# Side-chain replacements in a minibinder against a Porphyromonas DUF3127 protein

The target is a DUF3127 domain-containing protein from Porphyromonas.

Target sequence: MNTITGKIIAILPPATGESKKNPGSTWMRQEFVLETQEMYPRKVCFQIWGEDRIKGANIQMDDLVTVEYDIESREYQGRWYTTINGRTVTKGQPMAPNFGPAPTAPQMPGTENSFGPSTPSGADDLPF

Starting binder sequence: SSDVYFYYMLFQQMKDELAASGGKASPETIDRYERLKEEIRSNDDADFLADLVEDLIDAARAAS

This is the structural model for those sequences.
């Protein structure tokens, strides 16, 4: 089982369309980027296919996620291309168990931290 | 299947290549895209991606 844990740092625009061969049949794909919380952080771009799976995952900016993924490479014209496909996304608050380097607050303030600088979000929370 | 995922990545690479060239493609490049489209159409699960490739080929021909 391949899993990776990290904080969501980017949510890319979804792609969608309708099949010409099967009218009324639609497809959807979206990419997300997480950053690991290791001593030397790494960024991983993964994708999810299917509108129901994307909506069900309900990924938000700054979410801490654990992604079960498939990784596969295929050759095309002498070059190897690698894909990272998210199968299952689990959210959590593993701050204390992860030993993550937490140079910030001693507790996890997750309730309104959509893009968590020290400044409160929103409209009075919307000064950013 | 991973075929759909892989072919979508190739389609995006095509799209980026065309954007970098101002929407134009050499005859050799168009022939390469045509071969990719036919490979994709032979895969029932990925057939919708062949439509996306065909649309890019058509646009590239019109711009050339």

All structures and binding effects described here are computed predictions, not laboratory measurements.

1. The first variant applies Y8E+L36H+D47T to the binder. In the starting design, Y8 lies against target W27, R29 and W49, L36 meets target Y76, and D47 touches target K21. Predicted affinity decreases sharply, and the starting design remains the running best. The variant cannot be placed reliably on the target, so its contacts are unknown. Putting a carboxylate where a ring met two tryptophans is a plausible cause, but the three replacements cannot be separated here.

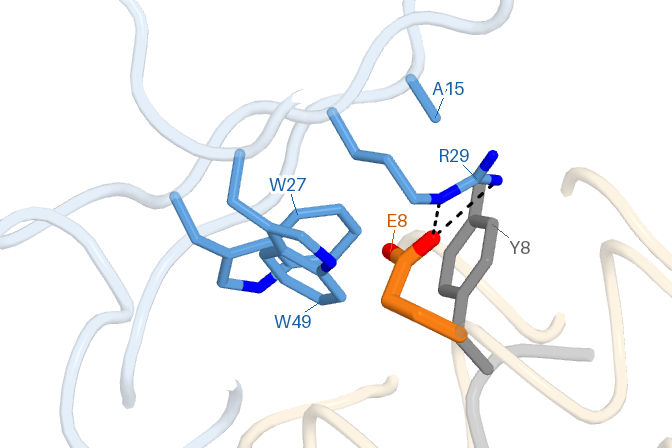
Binder replacement Y8E with target A15, W27, R29 and W49, showing the old side chain in gray, the new one in orange and target residues in blue. Each close-up shows one of several predicted models, with close polar atoms joined by dashes; only those that persist from model to model count as bonds in the text.

2. V4I alters a valine in the binder's first helix that rests against target W49. This variant ranks higher and becomes the running best. I4 keeps the same partner, and its extra carbon probably covers the broad indole ring more fully while keeping the contact nonpolar.

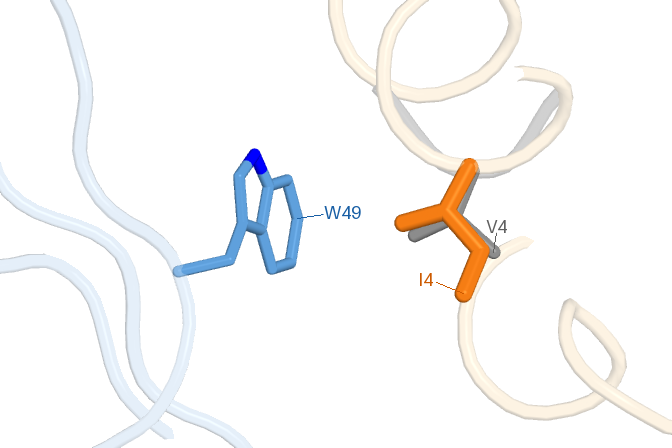
Binder replacement V4I beside target W49.

3. D47T is now tried alone, at a third-helix aspartate that only grazes target K21 in the running best. It is predicted to diminish binding greatly and is dropped. No dependable bound arrangement emerges, which the loss of so faint a contact does not explain. Threonine branches close to the backbone and may suit this part of the helix poorly.

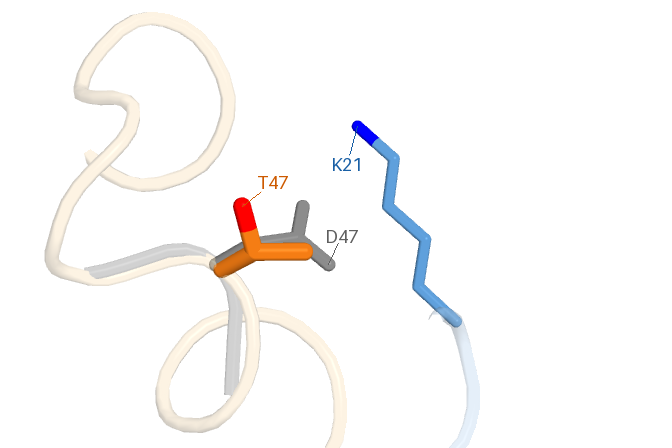
Binder replacement D47T near target K21, with the variant overlaid on the earlier design's pose.

4. In Q13R+R32D+R35Q, the outgoing Q13 contacts target Y81, R32 contacts target Q77, and R35 has no consistent partner. Predicted affinity is essentially unchanged, so the running best stands. R13 lies against target Y76 and Y81 and hydrogen-bonds to the latter, but also approaches the positive charge of target R79. D32 brushes target Y76, Q35 stays unengaged, and binder F6 gains contact with target Y81. The added contacts may be offset by charge repulsion and the loss of the R32 contact.

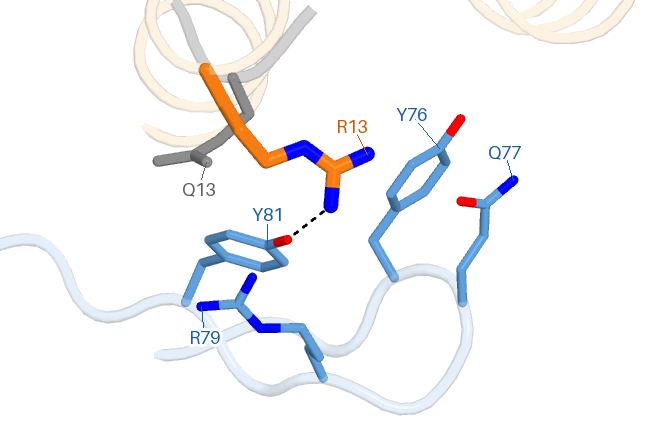
Binder replacement Q13R among target Y76, Q77, R79 and Y81.

5. L36S puts serine in place of a second-helix leucine that leans on target Y76. The variant ranks lower and is set aside. S36 forms a hydrogen bond to that tyrosine, while binder L10 loses target Y81 and binder R32 loses target Q77. A small polar group apparently cannot stand in for nonpolar bulk against this ring, perhaps because water could supply a similar hydrogen bond anyway.

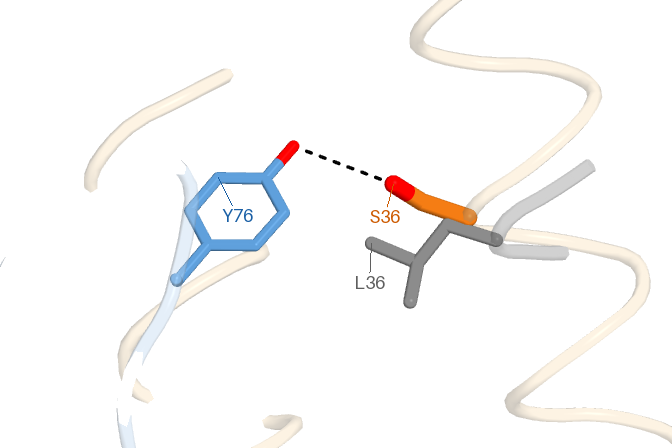
Binder replacement L36S next to target Y76.

6. R35Q on its own removes a positive charge from the binder's second helix, at a position with no lasting target contact. The ranking holds level, and the replacement is not kept. Glutamine finds no partner either, which suggests that this side chain matters little to the interface.

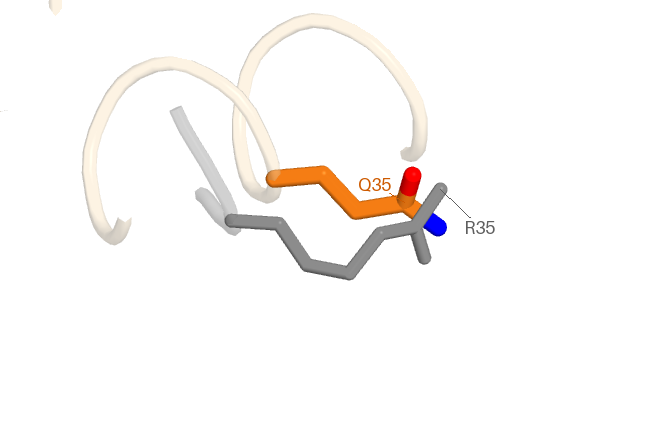
Binder replacement R35Q, with no target residue near enough to be drawn.

7. F48V+L52M+D55F changes one face of the binder's third helix. F48 sits against target W27 and W49, L52 also meets W27, and D55 forms a salt bridge with target K20. A large decrease in predicted affinity follows, leaving the running best in place. The modelled complex is too uncertain to show new contacts. Losing an aromatic contact and a charge pair together could account for this, though no single replacement can be blamed.

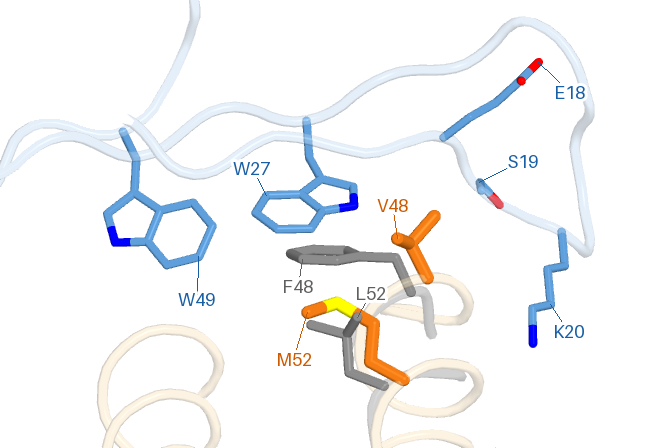
Binder replacements F48V and L52M, overlaid on the earlier design's pose, with target E18, S19, K20, W27 and W49.

8. D51K reverses the charge of a binder residue that touches target K20 and hydrogen-bonds to its backbone. The variant ranks far lower and is discarded. Its position on the target is unresolved. Lysine cannot accept a hydrogen bond as aspartate does, and it is probably repelled by the target loop carrying K20 and K21.

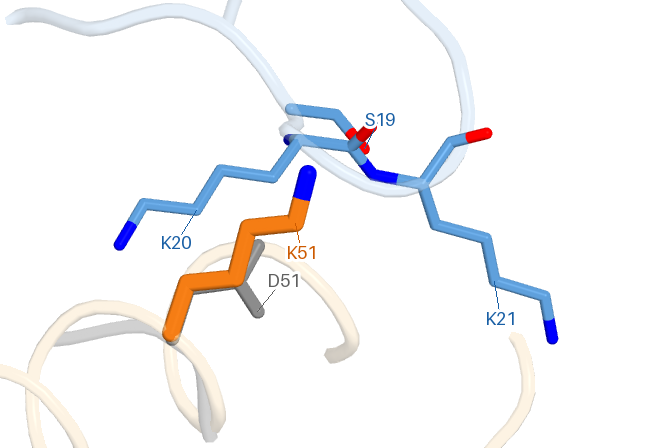
Binder replacement D51K, overlaid on the earlier design's pose, beside target S19, K20 and K21.

9. D3Y+R32F+L52R makes a replacement in each binder helix. Beforehand, D3 forms a salt bridge with target R74, R32 meets target Q77, and L52 rests on target W27. The combination is predicted to diminish binding severely and is not carried forward. No trustworthy complex is available to inspect. Removing the salt bridge or placing a charge in a nonpolar contact could each be costly, but their shares are unknown.

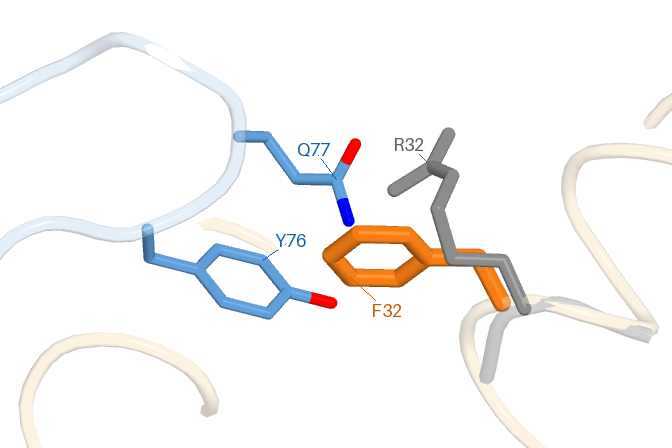
Binder replacement R32F, overlaid on the earlier design's pose, with target Y76 and Q77.

10. S2H exchanges a serine at the start of the binder's first helix, where it hydrogen-bonds to target E72. Predicted affinity decreases steeply, so serine stays. The prediction settles on no reliable placement. The larger imidazole may not fit where the short hydroxyl reaches, or it may start the helix less well than serine.

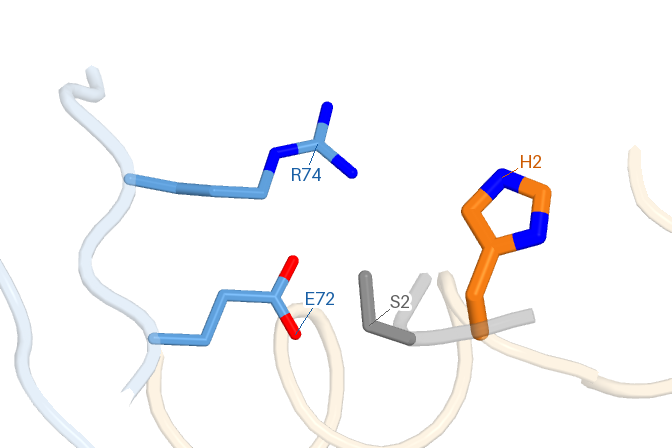
Binder replacement S2H near target E72 and R74.

11. F48P replaces the binder phenylalanine that spans target W27 and W49. This variant ranks far below the running best and is dropped. It yields no credible binding geometry. Proline removes the aromatic surface and also lacks the backbone hydrogen used in helical bonding, so the cost may reflect lost packing, a distorted third helix, or both.

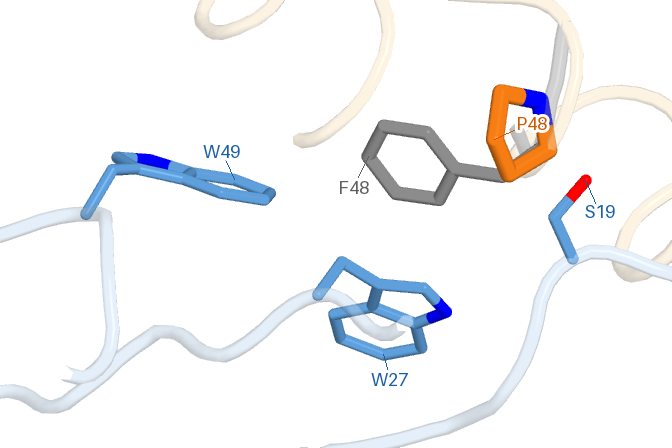
Binder replacement F48P, overlaid on the earlier design's pose, with target S19, W27 and W49.

12. F6E introduces glutamate where a first-helix phenylalanine lies along target R74 and Y76. The result is a large decrease in predicted affinity, and F6 is retained. New contacts cannot be assigned with confidence. Although glutamate could in principle pair with the arginine, this site seems to need a flat nonpolar surface, which arginine and tyrosine can both stack against.

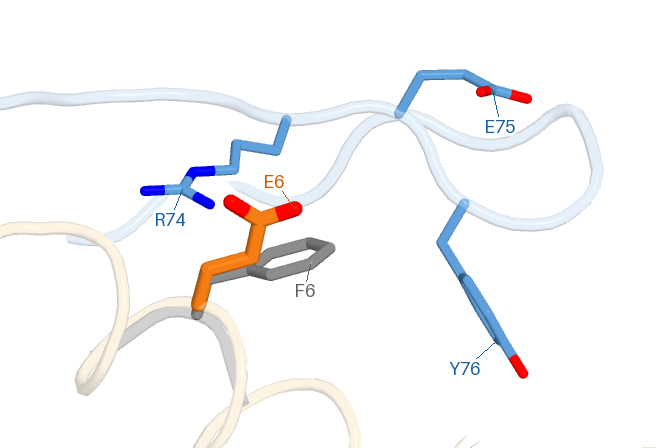
Binder replacement F6E, overlaid on the earlier design's pose, beside target R74, E75 and Y76.

13. F6M tries methionine in place of the same ring against target R74 and Y76. It ranks lower, and the running best is unchanged. M6 reaches target E72, S73, R74 and T83 but leaves Y76. Binder D3 loses its salt bridge with target R74 and sits near the like-charged target E72, while binder L10 trades target Y81 for R74. A flexible nonpolar chain appears more acceptable than glutamate, but the ring may be what keeps neighbouring contacts aligned.

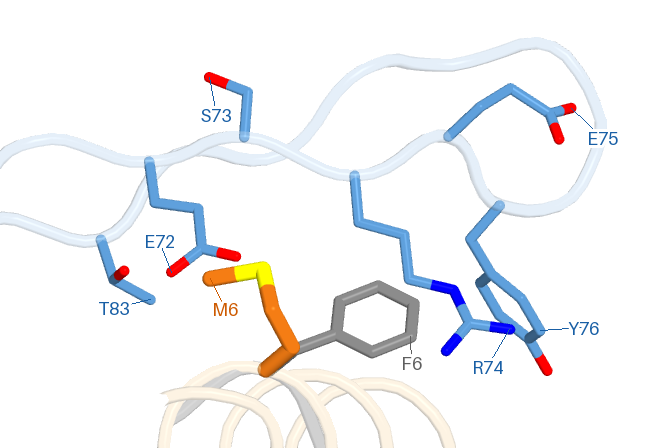
Binder replacement F6M among target E72, S73, R74, E75, Y76 and T83.

14. Y8A leaves a methyl group in place of the binder tyrosine that contacts target W27, R29 and W49. It is predicted to diminish binding strongly and is rejected. The binder no longer has a well-defined position on the target. Because alanine suits helices, the missing ring is a likelier cause than a disturbed fold. Losing that ring may also have contributed in variant 1.

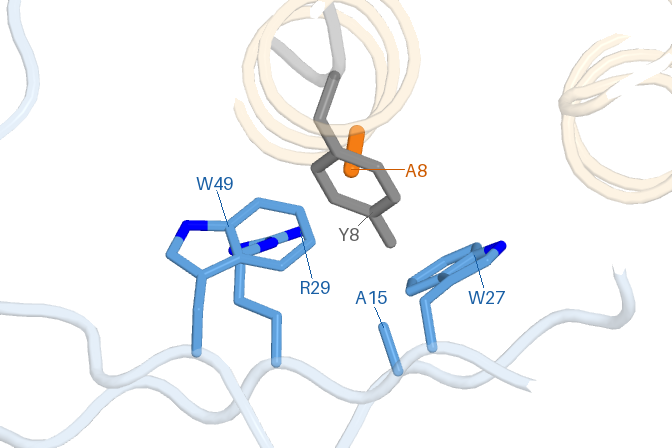
Binder replacement Y8A with target A15, W27, R29 and W49.

15. In M9A+Q13R+R32D, the original M9 lies across target Y81, T82 and T83, Q13 touches target Y81, and R32 touches target Q77. Predicted affinity increases greatly, and all three replacements join I4 in the running best. A9 only skims target Y81 and T83, R13 rests on Y81 and hydrogen-bonds to it, and D32 grazes target Q77. Binder F6 also gains contact with target Y81. Q13R and R32D brought no net gain in variant 4, where that F6 contact appeared too, so shortening M9 may be what lets the helix settle better against the target strand. M9A is not tested alone, however, and may depend on its companions.

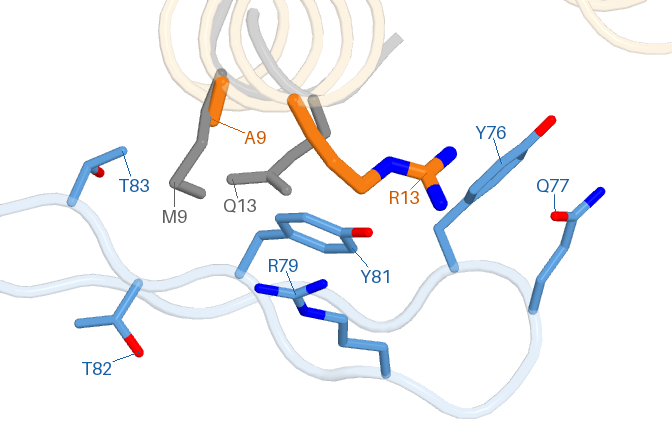
Binder replacements Q13R and M9A with target Y76, Q77, R79, Y81, T82 and T83.

16. L10V shortens a first-helix leucine that touches target Y76 and Y81. The replacement is predicted to boost binding and enters the running best. V10 keeps both tyrosines as partners, while binder D47 loosens its contact with target K21. These contacts do not explain the gain, although a more compact nonpolar group may fit the two rings with less crowding.

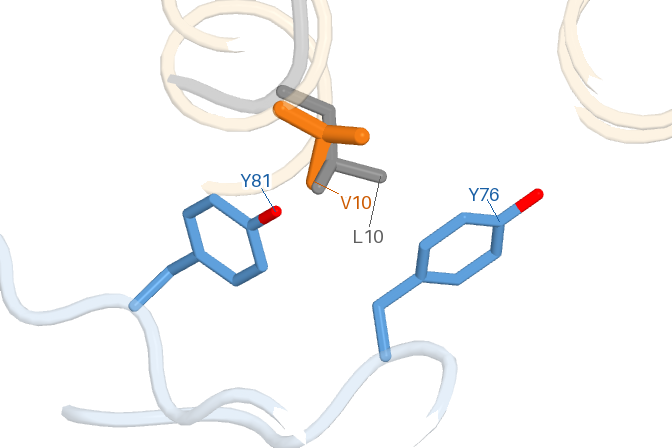
Binder replacement L10V beside target Y76 and Y81.

17. R35Q returns in the current running best, where binder R35 lightly brushes target Q77. Predicted affinity stays about the same, and arginine is kept. Q35 now hydrogen-bonds to target Q77. A bond at the rim of an interface competes with water, which may be why it brings no clear benefit.

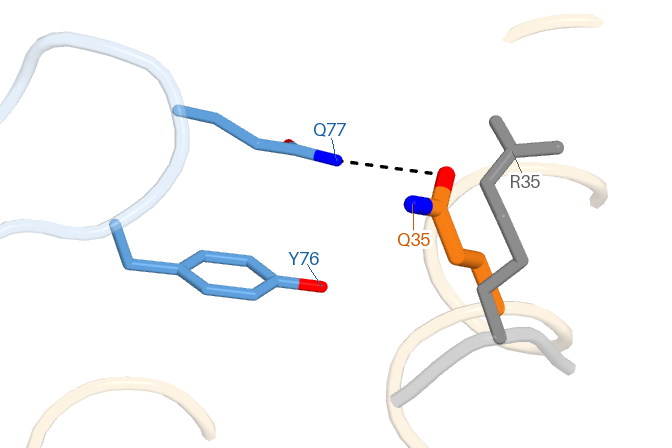
Binder replacement R35Q near target Y76 and Q77.

18. D47S places serine at the binder aspartate that is in marginal contact with target K21. The variant ranks level with the running best and is not adopted. S47 makes an equally faint contact, so the negative charge seems dispensable. This fits the idea that threonine's branched shape was the trouble in variant 3, though the two replacements were made in different backgrounds.

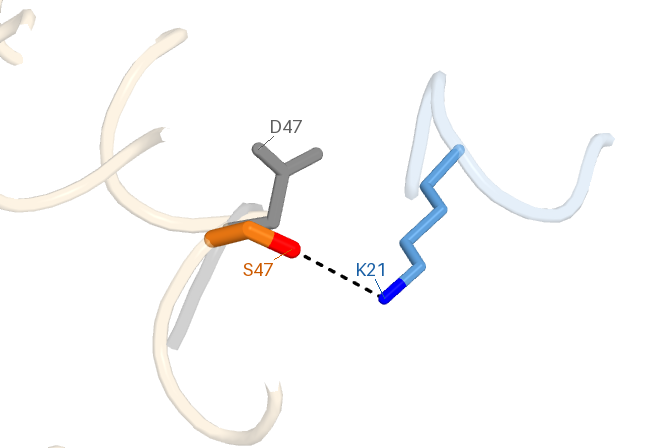
Binder replacement D47S next to target K21.

19. A9S adds a hydroxyl to the binder alanine, which by now sits against target Y81. There is no appreciable change in predicted affinity, and alanine remains. S9 holds the same contact, suggesting that small size matters more here than strictly nonpolar character.

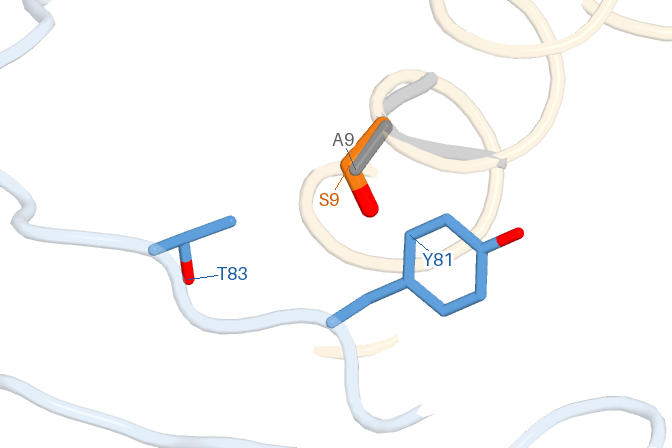
Binder replacement A9S with target Y81 and T83.

The best design overall is variant 16, which carries V4I+M9A+L10V+Q13R+R32D. It ranks far higher than the starting design, and its interface is predicted with confidence.

Final binder sequence: SSDIYFYYAVFQRMKDELAASGGKASPETIDDYERLKEEIRSNDDADFLADLVEDLIDAARAAS

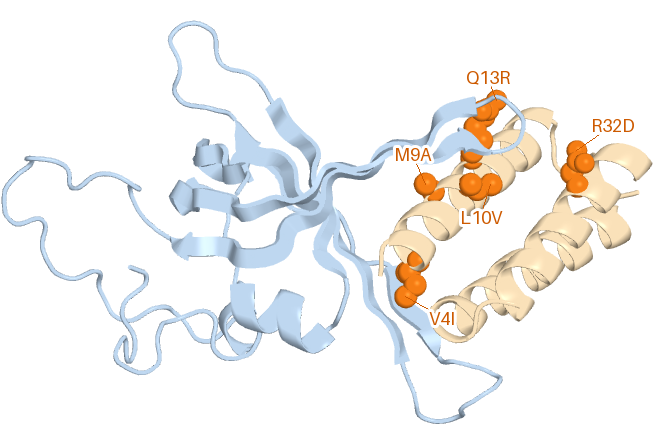
The whole final complex, with the target in pale blue, the binder in pale orange and the side chains that differ from the start as orange spheres.

The predictions favor a binder that covers two aromatic patches on the target's strands. At target W27 and W49, they favor rings at binder positions 8 and 48 and isoleucine over valine at position 4. The case for Y8 is the cleaner one, since F48 was changed only to proline or alongside other replacements. Binder Y5 and L52 also line this patch, with Y5 hydrogen-bonding to target R87, but neither contribution was isolated.

At target Y76 and Y81, the predictions favor phenylalanine at binder position 6, a compact valine at 10 and a nonpolar leucine at 36. They also favor a small residue at 9, either alanine or serine, in combination with R13 and D32.

Around these patches, the favored design sets acidic side chains against the target's basic ones: binder D3 faces target R74, and binder D51 and D55 face target K20. Of these, only D51 was tested alone. Binder position 2 does much better with serine than histidine, while 35 tolerates glutamine and 47 tolerates serine. The predictions argue against stripping the interface rings, placing a positive charge opposite target K20, introducing threonine at 47 or proline at 48, and giving up nonpolar contact with target Y76 for a hydrogen bond.